Nanobody variants against ribosomal protein eL18

The target is large ribosomal subunit protein eL18 from Thermoproteus sp. CP80: MHLSKLWREKSTDGQAQRRGKPRPITFKYGQRRGGVPPNPTGPTNVRLRMLARFLRKAAKSNEAPIWAYVADLISAPRRRRVAVGVGKLNKLVNDGDVVVVPGKLLGGGRLQKKVTVAALAASRTAAEAVLESGGRLVPISALVRENPKGTNVKIVI

The starting binder is a nanobody of 123 residues: QVQLQESGGGLVQAGGSLRLSCAASGRTDILETMGWFRQAPGKEREFVTAIFLELDLINYADSVKGRFTISRDNAKNTAYLQMNSLKPEDTAVYYCAGATVAAFKNPSYYDYWGQGTQVTVSS

Co-folded model of the target and the binder:
């Protein structure tokens, strides 16, 4: 998966994230649905809200609470958003593991395990580390489609 | 759907060079990775090289490092494999592969495969 699919599928065409519905300006998401919609706050915020909505629907339809939990984590305020280094990832996973990082995967440290990583973004050095270890990077939405129930998926924070 | 078509294979003397091409058509916008694999008779399919298109991150099998170079032309939706200093051991059918995820070595992550092109290196 292209890193643009971790971020750009949310902005181009992944369609799970493109509902076409306007988003009202609210004190909370989801209030007021009529009238002229307010401007959303930047493209990244819109992409995260659409992914969270996709995840919550997937959690319900697949009876998979893990996706609702991931949706909560990616919806966190910017100061509390997840960032995980590959060194920490290496300590927590085994070969063949499937992990979700509900935030950005950072370089620094070594990754010596073959893992599938789903993340919101990855630095260049983090992407290189995962791929050179024989693993793969996928968008979170793609992981949900491959494994709708989330069986044996680890969340790394 | 993505279709991949290899070309450029042939017979070459040891020490020689060949350039393979892989033209992608169809929904090429979904491709994240393009790679080359090869299969000699009686052997399993072997990773040669791959490029993760977003960042131009490249990986080579140890057996080809320094001799083979992967590149691409985005305008033509084409990946290339420049093979220099060819050895008889490089004789194989070479396959172009495409993935909708970022991946290098594992062929099971590749969803699209070309038909293959024969490379024969004579001693």
């Amino acid at each position: 998966m292209h890193l643009s699919k971790l971020w750009r599928e949310k902005s181009t065409d992944g369609q799970a994230q493109r509902r076409g519905k306007p988003r009202p300006i609210t004190f909370k998401y989801g209030q007021r649905r009529g009238g002229v919609p307010p401007n959303p706050t930047g493209p990244t915020n819109v992409r995260l809200r659409m992914l969270a909505r996709f995840l919550r629907k997937a959690a319900k339809s697949n009876e998979a609470p893990i996706w609702a939990y991931v949706a909560d984590l990616i919806s966190a305020p910017r100061r509390r958003r997840v960032a995980v280094g590959v060194g920490k990832l290496n300590k927590l996973v085994n070969d063949g593991d499937v992990v979700v990082v509900p935030g950005k995967l950072l370089g620094g440290g070594r990754l010596q395990k073959k893992v599938t990583v789903a993340a919101l973004a990855a630095s260049r050095t983090a992407a290189e580390a995962v791929l050179e270890s024989g693993g793969r990077l996928v968008p979170i939405s793609a992981l949900v489609r491959e494994n709708p129930k989330g069986t044996n998926v680890k969340i790394v924070i | 759907q993505v279709q991949l078509q290899e070309s450029g294979g042939g017979l070459v003397q040891a020490g020689g060079s060949l350039r393979l091409s892989c033209a992608a058509s169809g929904r090429t916008d979904i491709l994240e990775t393009m790679g080359w694999f090869r299969q000699a008779p009686g052997k399993e399919r072997e990773f040669v090289t791959a490029i993760f298109l977003e960042l131009d991150l490249i990986n080579y099998a140890d057996s080809v490092k320094g001799r083979f170079t992967i590149s691409r032309d985005n305008a033509k939706n084409t990946a290339y494999l420049q093979m220099n200093s060819l050895k008889p051991e490089d004789t194989a059918v070479y396959y172009c592969a495409g993935a909708t995820v970022a991946a290098f070595k594992n062929p099971s992550y590749y969803d699209y495969w070309g038909q293959g092109t024969q490379v024969t290196v004579s001693s």

The site centres on a target helix carrying Arg124, Ala127, Glu128, Leu131 and Glu132, and a strand running from Arg136 to Val138. The binder meets it with two of its three binding loops, CDR2 and CDR3. Every structure here is a computer model, and every binding effect is predicted from those models, not measured.

Numbering is sequential along each chain and follows no antibody scheme. Replacements are always in the binder, and each variant is compared with its parent, the best design so far.

Is I58V/Y109W something I'd regret ordering? Binder Ile58 only grazes target Glu132, while Tyr109 rests on target Arg136. Probably; predicted binding gets worse, and the starting design stays the parent. The variant cannot be placed reliably on the target, so its contacts offer no explanation.

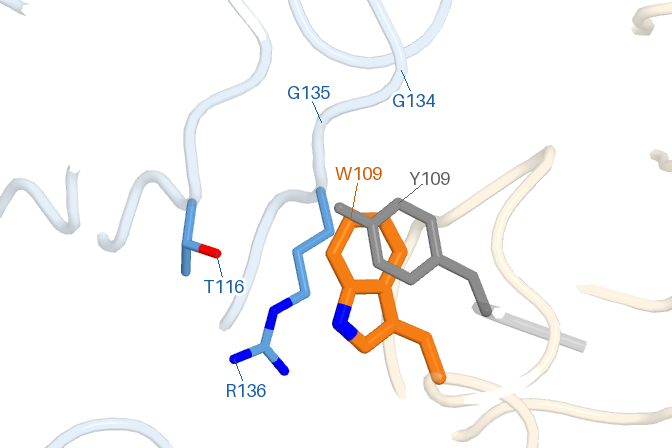
Y109W is shown near target Gly135 and Arg136, with the old side chain gray, the new one orange and target residues blue. The close-ups each come from a single predicted structure, whose polar contacts are dashed; the discussion ignores those that don't recur across predictions.

Does F52Y/L55F/Y109W hold the target more tightly? Binder Phe52 touches target Leu3 and Leu131, Leu55 meets target Arg124 through packing and a backbone hydrogen bond, and Tyr109 lies against target Arg136. Seemingly yes; the modelled grip is far tighter, and this becomes the parent.

In a shifted pose, Tyr52 touches target Ala127 and Leu131, and Phe55 covers target Ser123, Arg124 and Ala127, keeping the hydrogen bond. Trp109 stays on target Arg136, while binder Phe104 leaves target Glu132. Broader aromatic coverage of the helix may help, though no replacement can be credited alone.

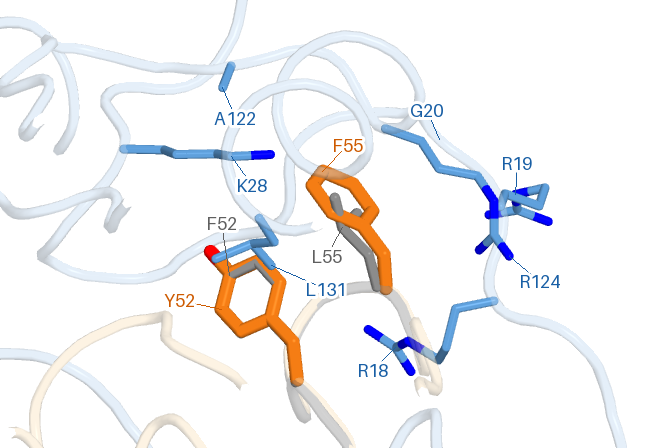
L55F and F52Y appear near target Arg124 and Leu131, with the old binder laid onto the new pose.

Should L31Y/L57F be considered a gain-of-binding variant? Binder Leu31, in CDR1, has no lasting contact, whereas Leu57 sits against target Arg124, Ala127 and Glu128. No, it is predicted to lose a great deal of binding, so the parent stands. No dependable pose emerges. A ring may be too bulky at position 57, but Tyr31 could also be responsible.

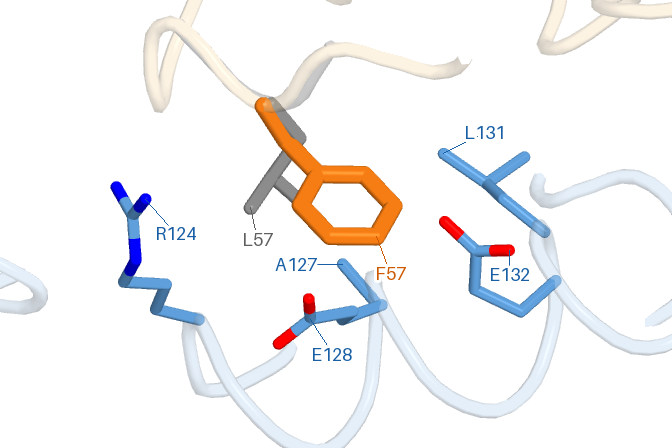
L57F is overlaid on the parent's pose beside target Arg124, Ala127 and Glu128.

Would I regret ordering F55M? Binder Phe55, in CDR2, spans target Ser123, Arg124 and Ala127. Probably; computed binding weakens, and Phe55 stays. Met55 keeps the backbone hydrogen bond and touches target Arg124 and Ala127, but misses Ser123. The pose shifts, and binder Tyr52 loses target Ala127. This lone replacement suggests that a flat, rigid ring covers the start of the helix better than a flexible chain.

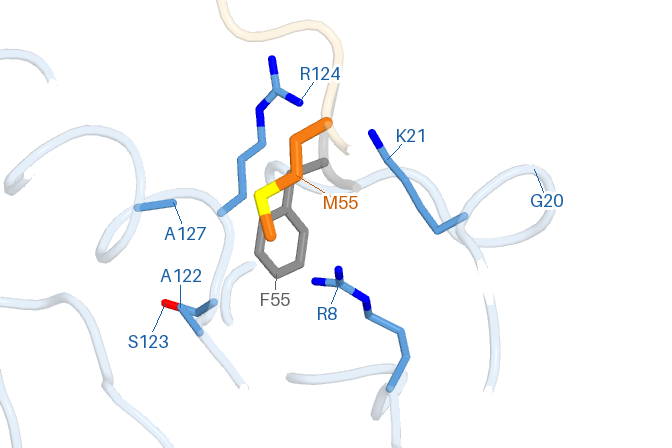
F55M is shown with target Ser123, Arg124 and Ala127.

Does F55H/L57V/F104Y grip more firmly? Binder Phe55 and Leu57 share target Arg124 and Ala127, and Phe104, in CDR3, leans on target Leu131. Seemingly not; its predicted grip loosens sharply, and the parent is kept. The model settles on no trustworthy placement. All three side chains become smaller or more polar, which could erode the hydrophobic face against the helix.

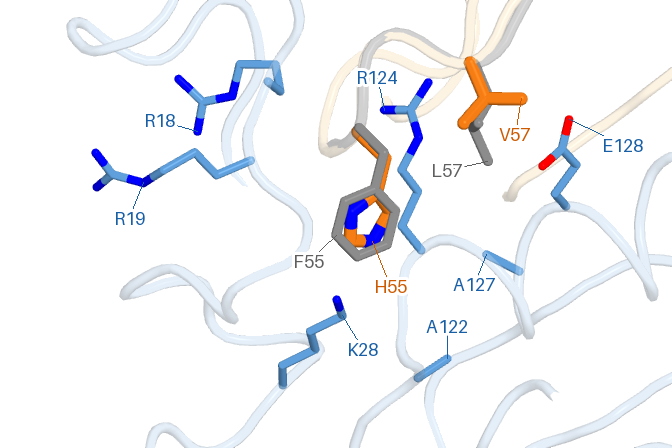
F55H and L57V are overlaid on the parent's pose near target Arg124, Ala127 and Glu128.

Does F55L/D56G count as a gain in binding? Binder Phe55 covers the start of the target helix, and neighbouring Asp56 just brushes target Arg124. No, the computed loss is large, and neither replacement is kept. The pose is uncertain. Losing the ring plausibly hurts, as with methionine, and glycine may also make CDR2 too flexible.

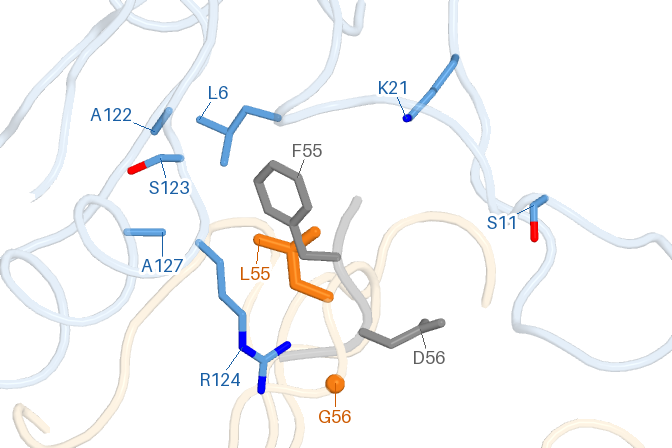
F55L and D56G appear with target Ser123, Arg124 and Ala127.

Would E32L/I58T be an order to regret? Binder Glu32, in CDR1, has no regular partner, and Ile58 skims target Glu132. No, it improves predicted binding and becomes the parent. The pose shifts, with Leu32 just reaching target Pro139 and Thr58 still skimming target Glu132. A nonpolar side chain may suit the proline better than a charged one, although such faint contacts explain little.

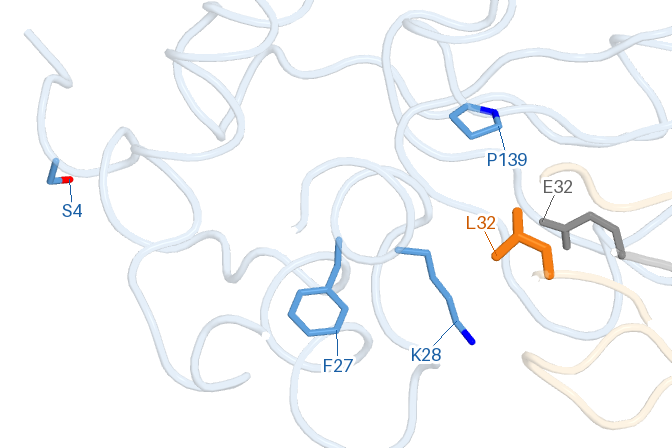
E32L is shown with target Phe27, Lys28 and Pro139.

Does D29H/F55P/T58Y hold on more tightly? Binder Asp29 and Thr58 lightly touch target Lys28 and Glu132 respectively, while Phe55 lies across target Ser123, Arg124 and Ala127. Seemingly not; the modelled hold is far weaker, and the parent remains. There is no reliable pose to inspect. Proline is a reasonable suspect, since it removes the aromatic surface and restricts the backbone.

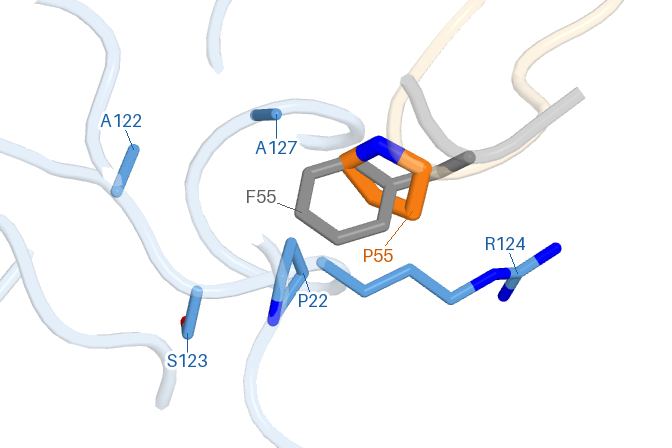
F55P is overlaid on the parent's pose by target Ser123, Arg124 and Ala127.

Is Y52F/L57F a gain-of-binding variant? Binder Tyr52 contacts target Ala127 and Leu131, and Leu57 contacts target Arg124, Ala127 and Glu128. No, predicted binding falls steeply, so the parent is unchanged. The placement is again unresolved. Both variants carrying Phe57 fare badly, which hints at crowding against the helix, though neither tests it alone.

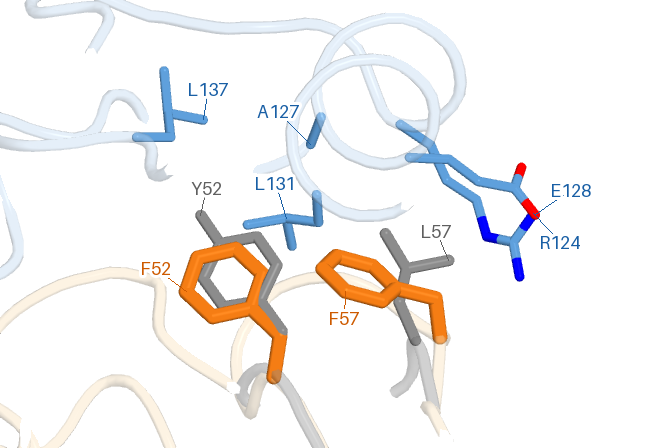
L57F and Y52F are overlaid on the parent's pose near target Ala127, Glu128 and Leu131.

Might I regret ordering F55Y/A102W/W109M? Binder Phe55 sits at the start of the helix, and Trp109 on target Arg136. Binder Ala102 nestles against target Leu131 and Leu137, with a hydrogen bond between its backbone and that of Leu137. Probably; binding is expected to be far worse, and the parent stays. No convincing pose is found. With the backbones so close at position 102, tryptophan may not fit, though the other replacements could contribute.

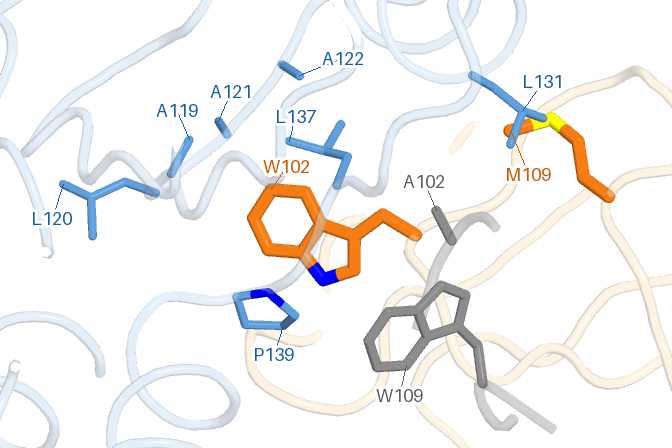
A102W and W109M appear with target Leu131, Leu137 and Pro139.

Does A102G tighten the hold on the target? Binder Ala102 supplies that same backbone bond and packing against target Leu131 and Leu137. Seemingly yes; the computed grip improves, making this the parent. Gly102 gives up the packing but retains the hydrogen bond as the pose shifts. The backbone appears to be what matters here, and removing the methyl group may let CDR3 settle more comfortably against the strand.

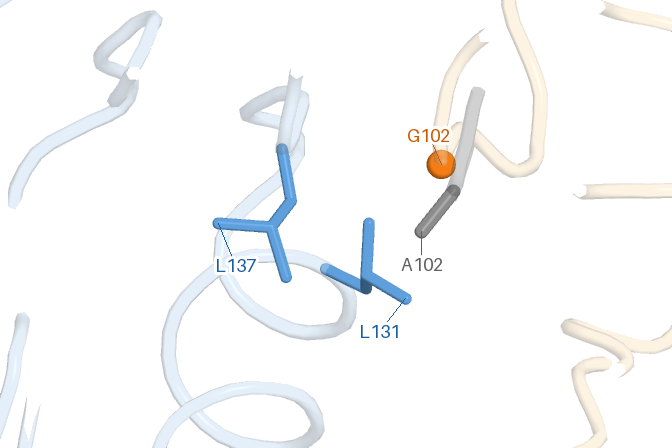
A102G is shown beside target Leu131 and Leu137.

Should L32E/W109F be counted as gaining binding? In this parent, binder Leu32 rests against target Pro139 and Trp109 against target Arg136. No, it loses predicted binding and is set aside. The binder adopts a different pose, where Glu32 hydrogen-bonds to target Ser141 and Phe109 meets target Arg145. These new contacts apparently fail to make up for the arrangement they replace.

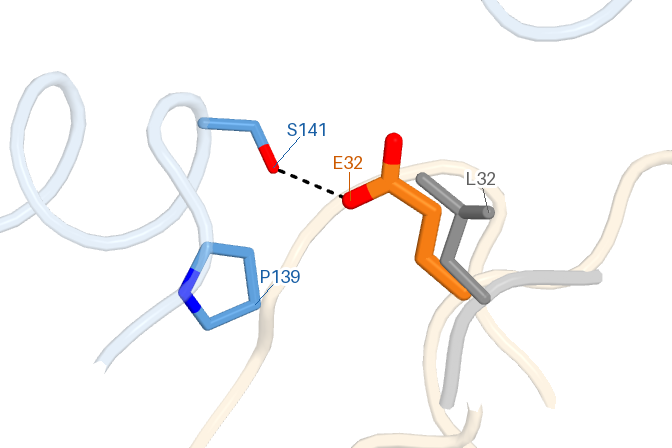
L32E appears near target Pro139 and Ser141, with the old binder laid onto the new pose.

Is F104D something I'd be sorry to order? Binder Phe104 presses against target Leu131. Probably; modelled binding gets far worse, and Phe104 is retained. Although the variant has no dependable pose, the single replacement ties the loss to this position. Aspartate likely removes hydrophobic cover from the leucine and brings a charge that is costly to shield from water.

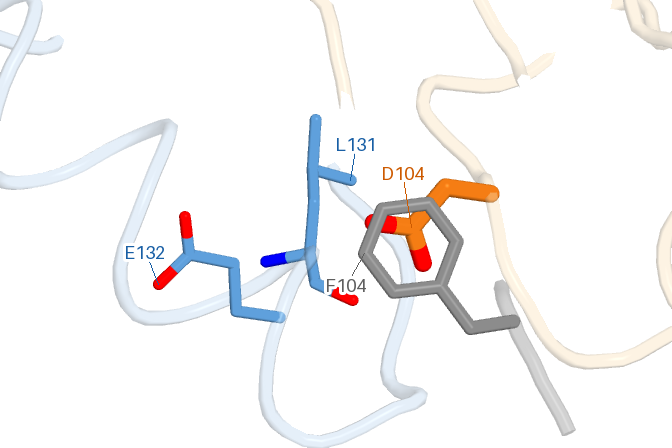
F104D is shown with target Leu131 and Glu132.

Does L53Q/F55I cling more tightly? Binder Leu53 makes no persistent contact, while Phe55 covers target Ser123, Arg124 and Ala127. Seemingly not; its predicted grip is much looser, and the parent stands. Gln53 finds no partner either. Ile55 keeps the backbone hydrogen bond but touches only target Arg124, and the shifted pose brings binder Phe104 against target Glu132. The smaller footprint at position 55 is the likelier cause.

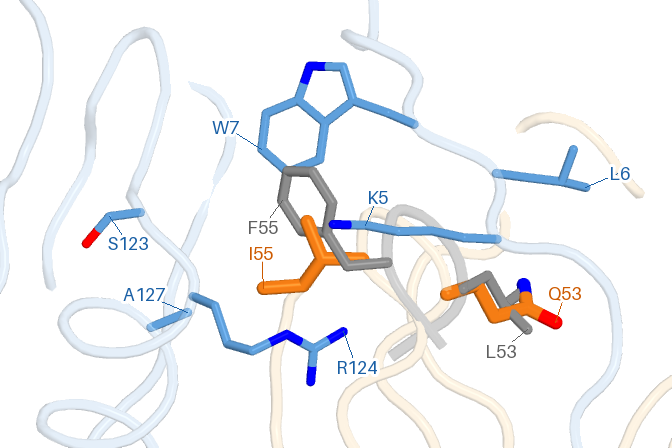
F55I and L53Q appear with target Trp7, Arg124 and Ala127, with the old binder laid onto the new pose.

Does K105R/W109N qualify as a gain-of-binding variant? In CDR3, binder Lys105 now has no stable contact, and Trp109 lies on target Arg136. Yes, it gains computed binding and becomes the parent. Arg105 also lacks a steady partner, Asn109 still meets target Arg136, and a shift in pose brings binder Ile30 onto target Lys10. Position 109 seems not to need a ring, but the benefit may be indirect and cannot be assigned to either replacement.

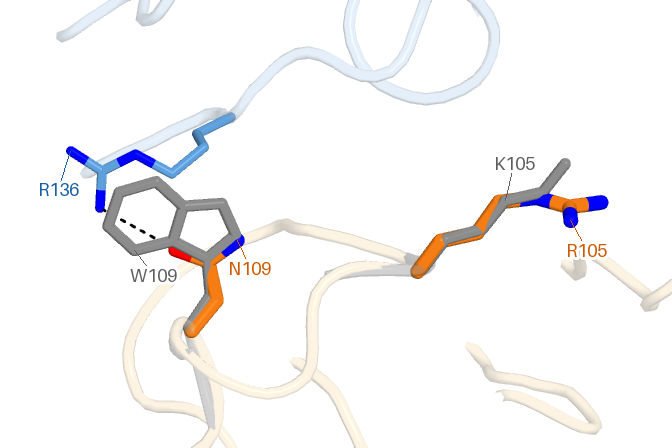
W109N and K105R appear with target Arg136, with the old binder laid onto the new pose.

Would ordering E54R/F55M leave me with regrets? Binder Glu54 grazes target Ser4, Lys5 and Trp7, and Phe55 spans target Ser123, Arg124 and Ala127. Probably; predicted binding worsens, so the parent is kept. Arg54 makes no lasting contact, and Met55 again misses target Ser123. Binder Tyr52 gains target Leu137, but Ile30 loses target Lys10. The result echoes F55M alone, leaving the effect of arginine unclear.

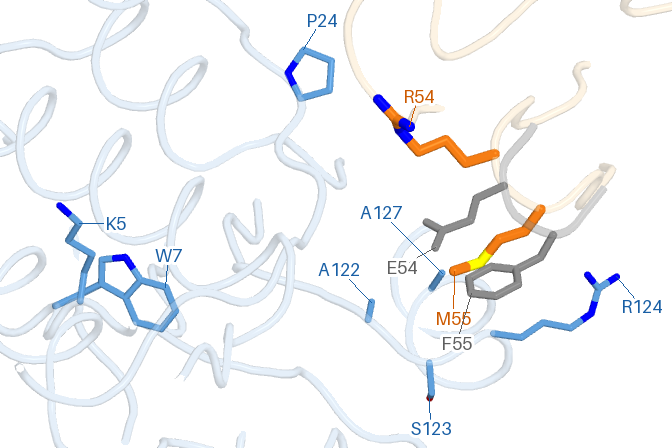
F55M and E54R are shown with target Lys5, Trp7, Ser123 and Arg124.

Does Y52W/A103V/F104L take a firmer hold? Binder Tyr52 and Phe104 both lean on target Leu131, while Ala103 brushes target Leu131, Gly135 and Arg136. Seemingly not; the modelled grip weakens greatly, and nothing is carried forward. The binder cannot be positioned with confidence. All three new side chains are hydrophobic, suggesting that shape also matters around this leucine.

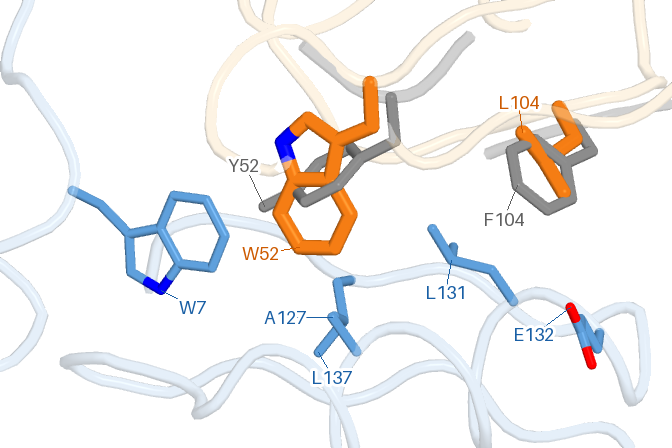
Y52W and F104L appear with target Ala127, Leu131 and Leu137.

Should T58E/N109H be considered a gain in binding? Binder Thr58 scarcely reaches target Glu132, and Asn109 sits against target Arg136. No, it is predicted to lose binding, and the parent remains. Glu58 has no steady contact, while His109 stays on target Arg136. As the pose shifts, binder Phe104 gains target Glu132 and Ile30 loses target Lys10. That lost packing, or repulsion between Glu58 and target Glu132, may contribute.

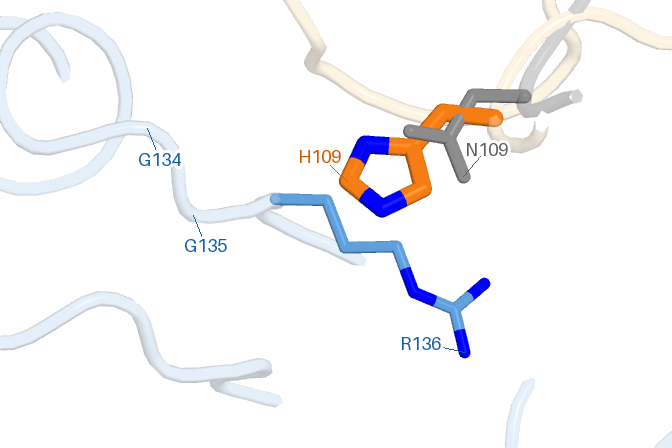
N109H is shown beside target Gly134, Gly135 and Arg136.

The best design overall carries E32L/F52Y/L55F/I58T/A102G/K105R/Y109N. Its interface is modelled with confidence, and it is predicted to bind far better than the start.

Its sequence is: QVQLQESGGGLVQAGGSLRLSCAASGRTDILLTMGWFRQAPGKEREFVTAIYLEFDLTNYADSVKGRFTISRDNAKNTAYLQMNSLKPEDTAVYYCAGATVGAFRNPSNYDYWGQGTQVTVSS

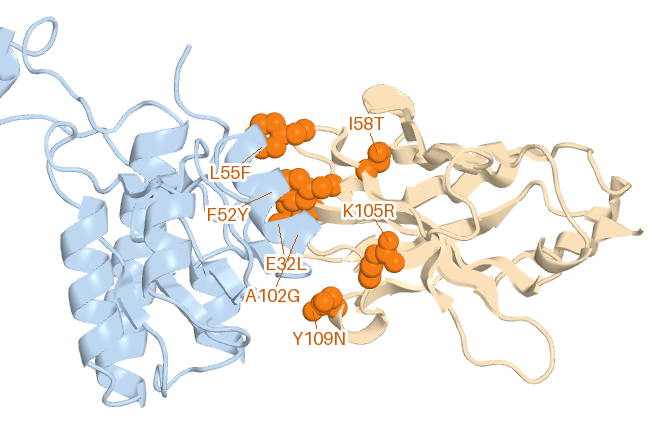
The final complex has the target in pale blue and the binder in pale orange, with side chains that differ from the start as orange spheres.

What does this target want from a binder? The predictions favor a closely fitted hydrophobic face along the helix. Binder Phe55 covers target Ser123, Arg124 and Ala127, Leu57 packs alongside, and Tyr52 and Phe104 meet target Leu131. Single replacements support both phenylalanines, while the evidence for Tyr52 and Leu57 comes from combined changes. At the strand, the predictions favor glycine at binder position 102, its backbone bonded to target Leu137, with Val101 against target Val138. Asparagine at binder position 109 is enough to reach target Arg136.

Around this core, nonpolar binder Leu32 touches target Trp7 and Pro139, Ile30 and Thr100 engage target Lys10, and Asn59 hydrogen-bonds to target Glu132. The predictions argue against aspartate at binder position 104 and nonaromatic side chains at 55. Less certainly, because other replacements accompany them, they also disfavor more polar rings at 55, extra bulk at 57 or 102, and glutamate at 32 or 58.